Client: The target is ribosomal RNA large subunit methyltransferase H.

Target sequence: MSKLQFVWVGKLKEPFFRDACAHYTKKLGRFHKLDETILKDAPGKLPPMDKVQHEGKAIMARIKPSDMLICLDEKGKEMTSVELSKHLQRWTEDPNLTPTFVIGGPFGLADEVKNAARVKLSLSKMTLPHELARTMLLEQLYRAASILRGSPYHHV

Starting minibinder: MFFPSSSSSEAREEARRFMRFSRKLFEPRGEEELSEEEFRLFLRYLKKALASGFGGFSPELEAIFRKRYEELREEFRRR

Folding the sequences together gives this model.
């Protein structure tokens, strides 16, 4: 099974999002080996922009040359589930690269991370709460993986 | 939370309602009533947000959100 990596900023705080993300992580794990890294939140006293910069440095410190960095960005590329499935297949073709998904904390991603990303992916035209965005990413990747396997999930 | 200056007032109002209900749903204080109308608008907004970028909103994911809404509404009603 090809590997997918996730670098998350902060633990999921709400039990609802922990359960929802666990549900789709389990389903996606049937098709891919999953590796999740949870980075600590920036210190709570920092101003929002300093939190973003602190988080960005922590993200970049975890990124290896073999990591194919894919970040979520509202201004990123929108695509259909079929298009995402074809990209997922292409992204996993090279055994020397590992697709590595990153979502920012509540205040977004540092420019350093966005500029380093090989792909900027958009889930939505509008801002989503970051724990919801995490849930939606996992669901959409499961949907894309299901399309590649011919599974019935997508058609509903 | 920032609104683009070029956004229509209708689009900004819709985004505000979505974010307000999202906070009620995911960061509840136990003192605010959750209305079925607000939940329907939340789902409609979320479905619209995904329609241009990704194929369809999963019935499975909708059921997960509905269960959360029903649990919170039950907790409020018991007060």

Consultant: Every structure here, and every gain, loss or retention of binding, is computed rather than measured.

Client: What do Ala49→Glu and Ser52→Asp do in the binder's second helix?

Consultant: The design scores about level with the start, which remains the template, the best design so far and the base for substitutions. Ala49 rests against target Met126, while Ser52 grazes target Glu78 and Lys125. The binder shifts, and neither new acid finds a lasting partner, so the old contacts seem dispensable here.

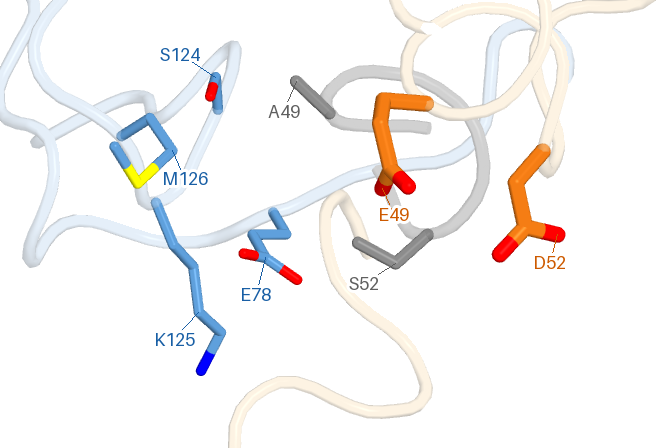
Ala49→Glu and Ser52→Asp near target Glu78, Lys125 and Met126, with old side chains gray, new ones orange and target residues blue. In every panel, a dashed line is a polar contact in that particular model; only those that persist from model to model count as bonds in the text.

Client: What about Phe54→Ser, Gly56→Asp and Ile64→Val?

Consultant: That is expected to be a far weaker binder, with no reliable placement. In the template, Phe54 on helix 2 lies against target Leu84, Leu123 and Gln140, loop residue Gly56 skims target Arg143, and Ile64 on helix 3 meets target Phe16 and His23. Losing nonpolar surface at two sites while restricting the loop may be too much.

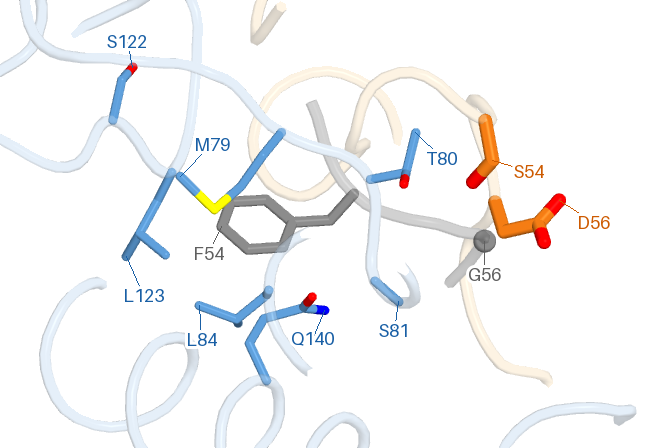
Phe54→Ser and Gly56→Asp overlaid on the template's pose, near target Leu84, Leu123 and Gln140.

Client: And Phe18→Met, Leu50→Ile and Phe54→Val?

Consultant: This scores far below the template, and its position is uncertain. Phe18, on helix 1, normally covers target Pro129 and Leu132, and Leu50, on helix 2, meets target Met136. All the replacements are hydrophobic, which suggests that shape matters too.

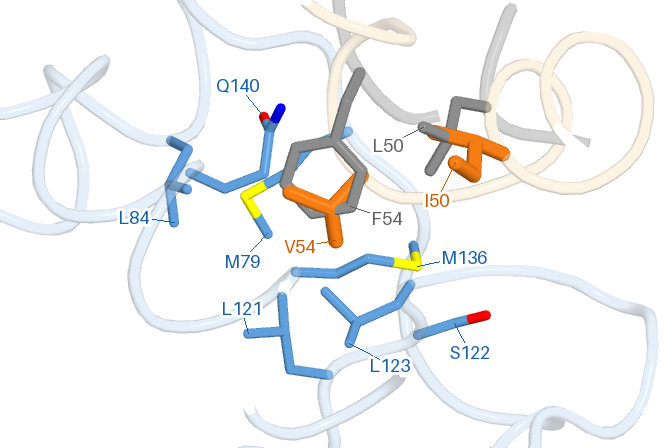
Phe54→Val and Leu50→Ile near target Leu123, Met136 and Gln140.

Client: How do Phe26→Tyr, Glu60→Pro and Leu61→Phe fare?

Consultant: They come out far behind in the prediction, without a dependable complex. The template's Phe26, on helix 1, meets target Phe16 and Phe17. On helix 3, Leu61 touches target Met136, while Glu60 hydrogen-bonds to target His23 and Tyr24 and forms a salt bridge with target Lys27. Proline cannot supply those polar interactions, though the two larger side chains may also contribute.

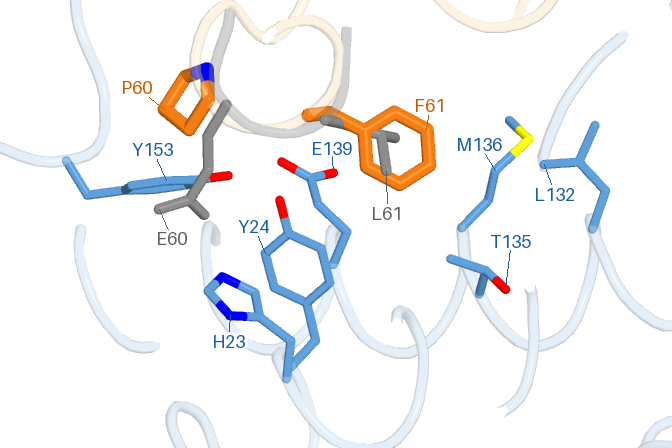
Leu61→Phe and Glu60→Pro near target His23, Tyr24 and Met136.

Client: What of Ala49→Gln, Leu50→Glu and Phe65→Met?

Consultant: The design is expected to be a weaker binder and has no clear placement. It puts a charge where Leu50 meets the target's nonpolar Met136, and removes the helix 3 ring lying against target Phe16 and Leu132. Either could be costly.

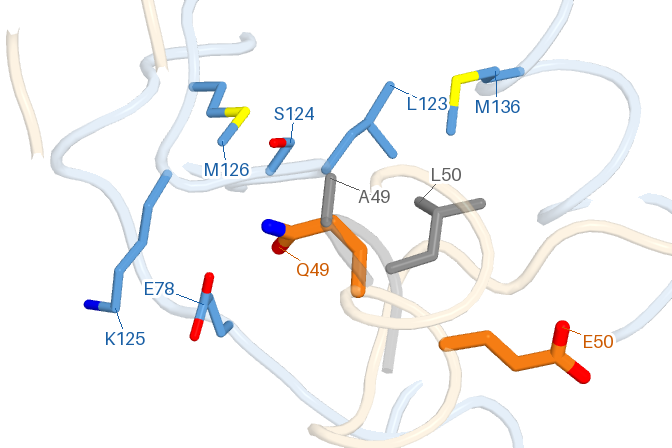
Ala49→Gln and Leu50→Glu near target Met126 and Met136.

Client: Suppose the substitutions are Phe18→Ile, Glu27→Arg and Phe54→Val?

Consultant: The prediction is roughly a tie, so the template stays. Ile18 has no lasting contact, while Val54 keeps target Leu123 and Gln140 but loses Leu84. In a binder loop, Arg27 settles against target Glu14, which Glu27 only brushes. Removing like-charge repulsion may offset the losses. Evidently neither ring is indispensable in this combination.

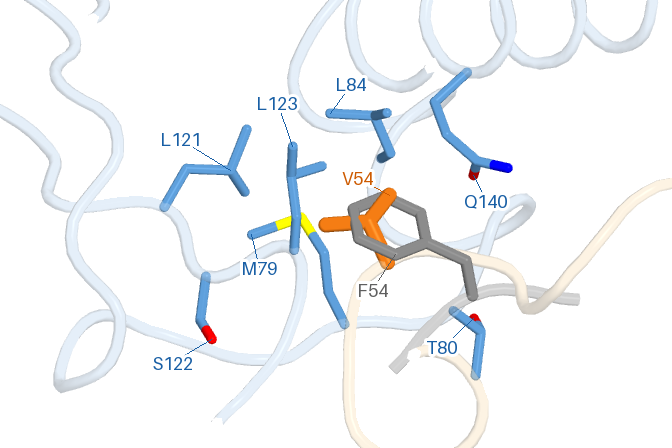
Phe54→Val near target Leu84, Leu123 and Gln140.

Client: What happens with Phe54→His, Glu60→Phe and Ile64→Trp?

Consultant: The design scores far below the template and cannot be placed with confidence. Plausible costs are a polar ring beside the target's leucines, no acid to pair with target Lys27, and crowding near target Phe16.

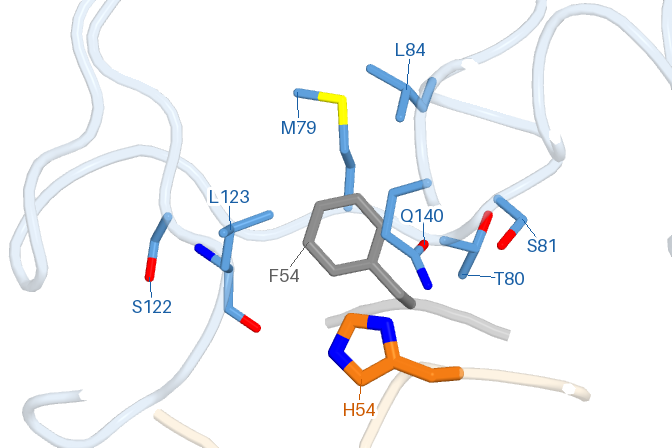
Phe54→His overlaid on the template's pose, near target Leu84, Leu123 and Gln140.

Client: And with Phe54→Tyr, Gly55→Ser and Glu60→Gln?

Consultant: It comes out behind in the prediction, with an uncertain orientation. Loop residue Gly55 lightly touches target Ser81, Arg143 and His154, where serine may fit less easily. Tyrosine adds a hydroxyl at a largely nonpolar site, and glutamine can hydrogen-bond but cannot form the salt bridge.

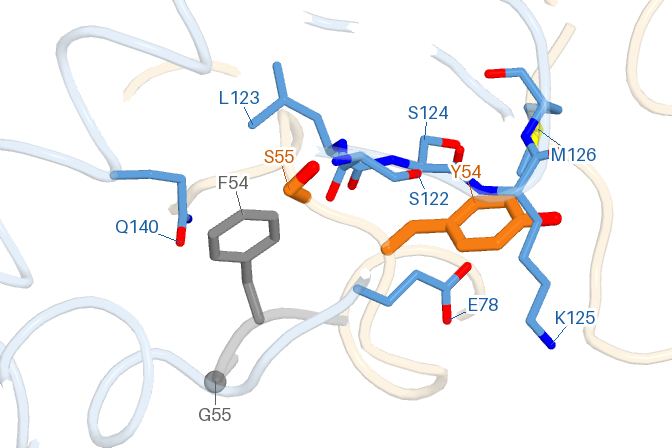
Phe54→Tyr and Gly55→Ser overlaid on the template's pose, near target Leu123, Met126 and Gln140.

Client: How about Phe3→Tyr and Gly53→Ala?

Consultant: This is expected to be a far stronger binder and becomes the template. Loop position 3 has no lasting contact either way. On helix 2, Gly53 only grazes target Met79 and Thr80, whereas Ala53 rests against target Glu78 and makes a backbone-to-backbone hydrogen bond with Thr80. The binder shifts: Phe18 reaches target Met126 as binder Tyr45 leaves it, and Leu61 gains target Glu139. Alanine may steady the helix and position its backbone, although neither substitution is tested alone.

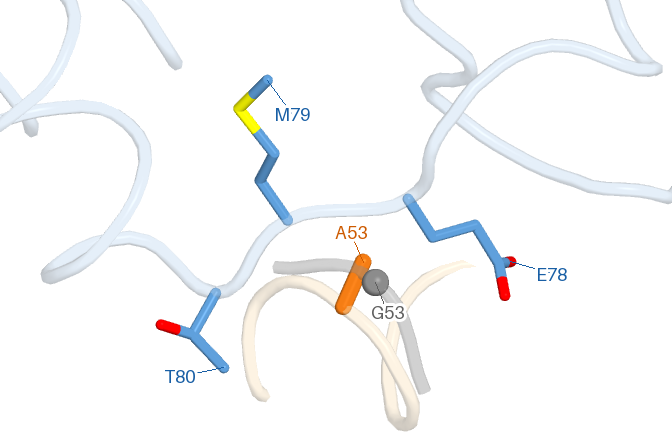
Gly53→Ala near target Glu78, Met79 and Thr80.

Client: From there, what do Phe54→Met and Leu61→Val do?

Consultant: They score far below the new template, leaving no trustworthy complex. Leu61 now spans target Tyr24, Met136 and Glu139. Valine is shorter and less suited to helices, and flexible methionine may replace the ring poorly against target Leu123 and Gln140.

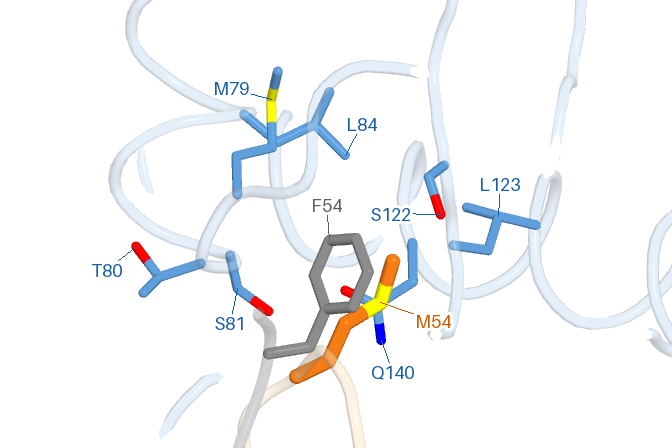
Phe54→Met near target Leu84, Leu123 and Gln140.

Client: What about Phe26→Leu, Phe57→Leu and Ile64→Val?

Consultant: A far weaker binder is expected, and its placement is unresolved. Positions 26 and 64 both touch target Phe16, so shrinking them together may uncover that aromatic patch. Loop residue Phe57 only skims target Met136, Glu139 and Arg143, but could also matter.

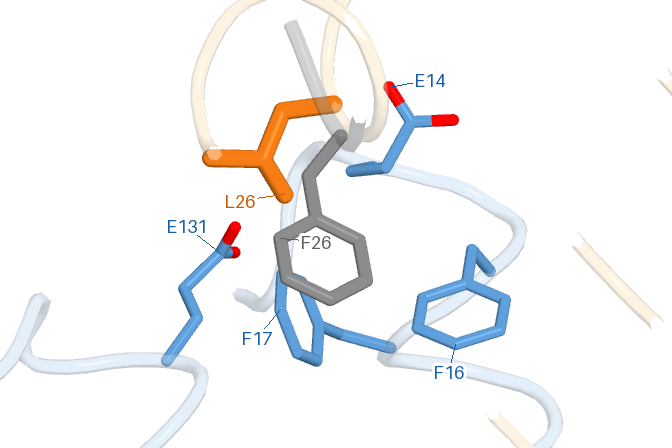
Phe26→Leu near target Phe16 and Phe17.

Client: And Phe18→Leu, Met19→Ala and Phe65→Trp?

Consultant: These come out far behind in the prediction, with no reliable arrangement. Phe18 covers target Met126, Leu128 and Leu132, and its neighbour Met19 meets target Pro129. Smaller side chains may expose that nonpolar stretch, while tryptophan may crowd target Phe16 and Leu132.

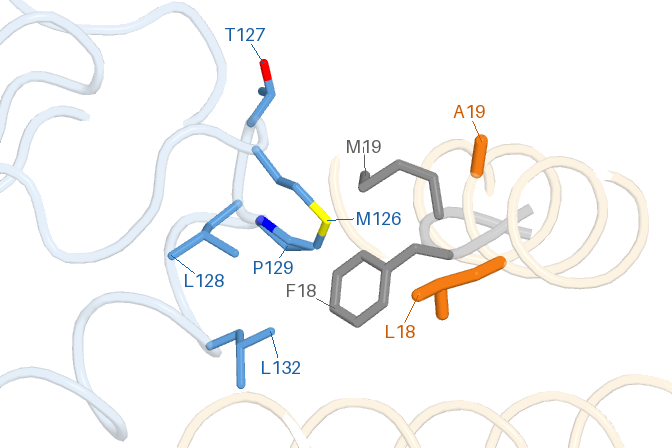
Phe18→Leu and Met19→Ala near target Met126, Leu128, Pro129 and Leu132.

Client: How do Phe18→Arg, Ser58→Arg and Glu60→Ala compare?

Consultant: They score far below the template, and the new contacts are uncertain. Loop residue Ser58 normally hydrogen-bonds to target Tyr153, where arginine may be too long. The design also brings charge to Phe18's nonpolar site and removes the acid that engages target His23 and Lys27.

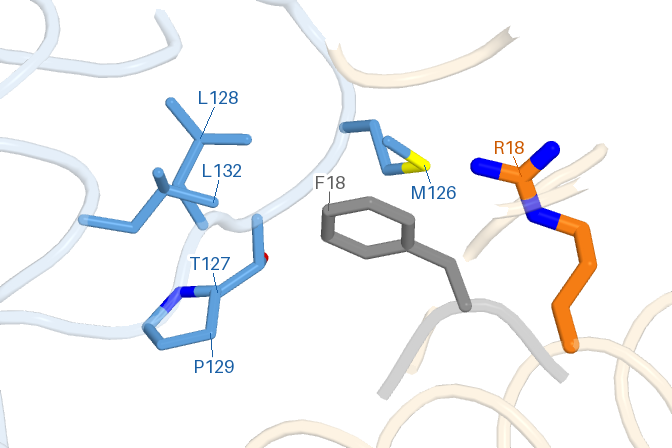
Phe18→Arg overlaid on the template's pose, near target Met126, Leu128 and Leu132.

Client: What follows from Glu27→Asn, Leu50→Thr and Ser52→Pro?

Consultant: The design comes out ahead in the prediction, and all three substitutions enter the template. Asn27 keeps contact with target Glu14 without placing two negative charges together. Thr50 still meets target Met136, and Pro52 leans against target Glu78, replacing serine's hydrogen bond. Binder Leu46 gains Met136 as Leu61 loses it, and Ala53 reaches target Leu123. Reduced repulsion and repacking may both help, but their shares cannot be separated.

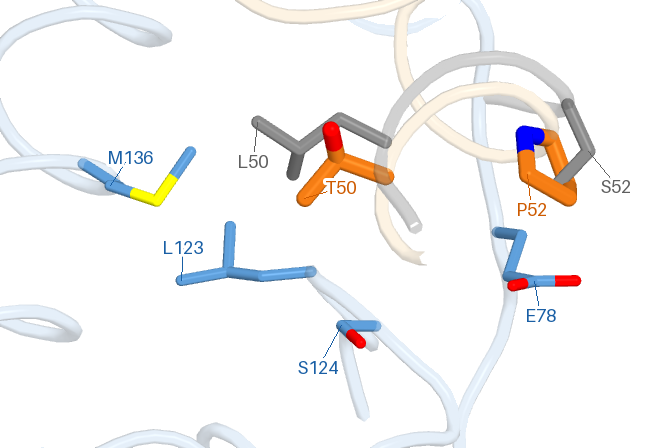
Leu50→Thr and Ser52→Pro near target Glu78, Leu123 and Met136.

Client: What of Phe18→Leu, Ser22→His and Arg68→Gln?

Consultant: That is expected to be a far weaker binder. Leu18 retains target Met126 but loses Leu128 and Leu132. On helix 1, His22 meets target Phe17 and Pro129, where serine only brushes Pro129. On helix 3, Gln68 keeps arginine's contact with target Phe16. Binder Phe2 moves onto target Met126, Leu128 and Pro129, while binder Ala15, Met19 and Asn27 lose contacts. The additions apparently fail to make up for the original fit.

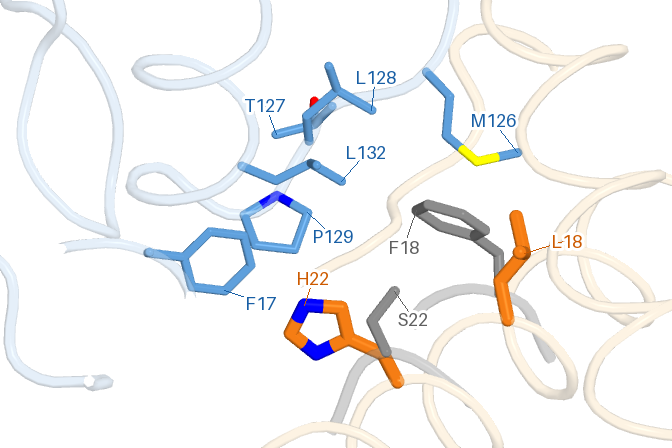
Phe18→Leu and Ser22→His near target Phe17, Met126 and Pro129.

Client: And Ala49→Gly with Ser58→Pro?

Consultant: The pair scores far below the template. Gly49 trades contact with target Met126 for backbone hydrogen bonds to target Ser124 and Lys125. Pro58 touches target Glu139 but lacks serine's hydrogen bonds to it and to target Tyr153. The binder shifts: Phe18 leaves target Met126 and Leu128 for Pro129, and binder Tyr45 and Lys48 take up Met126. The missing hydroxyl, a looser helix or the shift could be responsible.

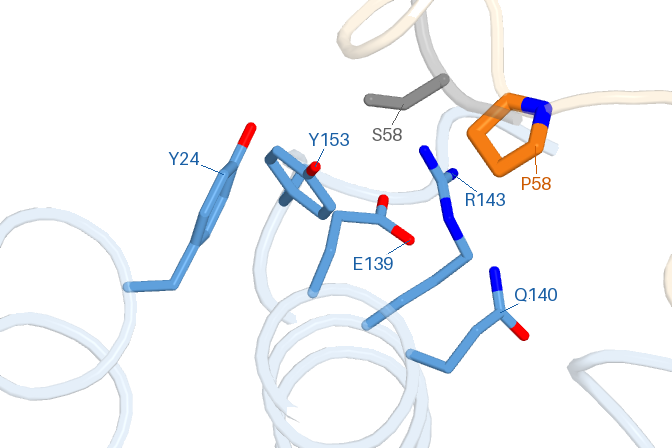
Ser58→Pro near target Glu139 and Tyr153.

Client: How about Phe18→Trp, Glu60→His and Leu61→Val?

Consultant: They come out far behind in the prediction, with no dependable placement. Tryptophan may be too bulky for Phe18's site, histidine lacks the negative charge that suits target Lys27, and valine may fall short of target Glu139.

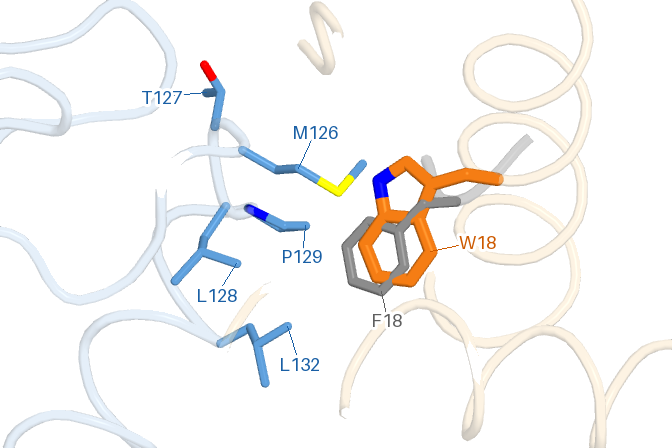
Phe18→Trp near target Met126, Leu128 and Leu132.

Client: And Met19→Trp, Leu46→Tyr and Thr50→Met?

Consultant: This is expected to be a far weaker binder, of uncertain orientation. In the template, Met19 meets target Pro129, Leu46 on helix 2 touches target Leu132 and Met136, and Thr50 shares Met136. Every replacement is larger, so crowding is a reasonable guess.

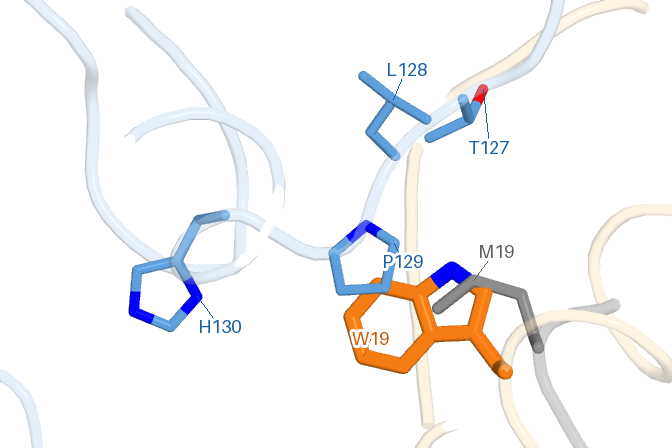
Met19→Trp near target Leu128, Pro129 and His130.

Client: Which design is best overall?

Consultant: The one carrying Phe3→Tyr, Glu27→Asn, Leu50→Thr, Ser52→Pro and Gly53→Ala. It scores far above the start, with a confidently predicted interface.

Its sequence: MFYPSSSSSEAREEARRFMRFSRKLFNPRGEEELSEEEFRLFLRYLKKATAPAFGGFSPELEAIFRKRYEELREEFRRR

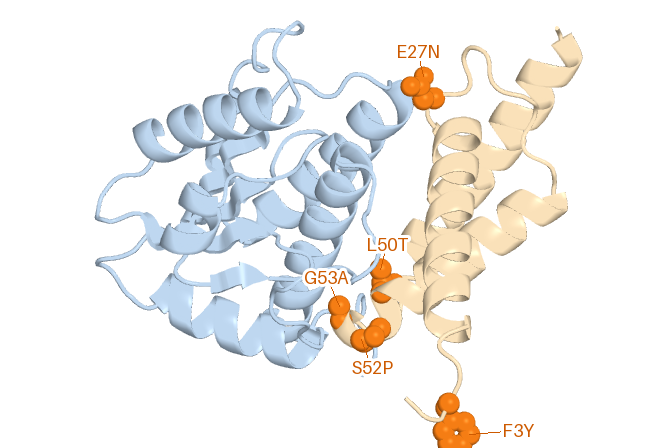
The whole final complex, with the target pale blue, the binder pale orange and side chains that differ from the start as orange spheres.

Client: So what does this target want from a binder?

Consultant: The predictions favor well-fitted nonpolar side chains: binder Phe18 and Met19 along the target's Met126 to Leu132 stretch, Phe26, Ile64 and Phe65 around target Phe16, Leu46 against target Met136, and Phe54 against target Leu123 and Gln140. Isoleucine at 18 and valine at 54 are tolerated in one combination.

They also favor an acid at binder position 60 for target His23, Tyr24 and Lys27, and a small hydroxyl side chain at 58 for target Glu139 and Tyr153. The gains come with compact Thr50, Pro52 and Ala53, a backbone hydrogen bond to target Thr80, and neutral Asn27 beside target Glu14.

Because the substitutions come in groups, these individual preferences are inferences. On balance, the predictions favor avoiding charge at the nonpolar sites, loss of the polar groups at 58 and 60, and substantial resizing of several interface side chains at once.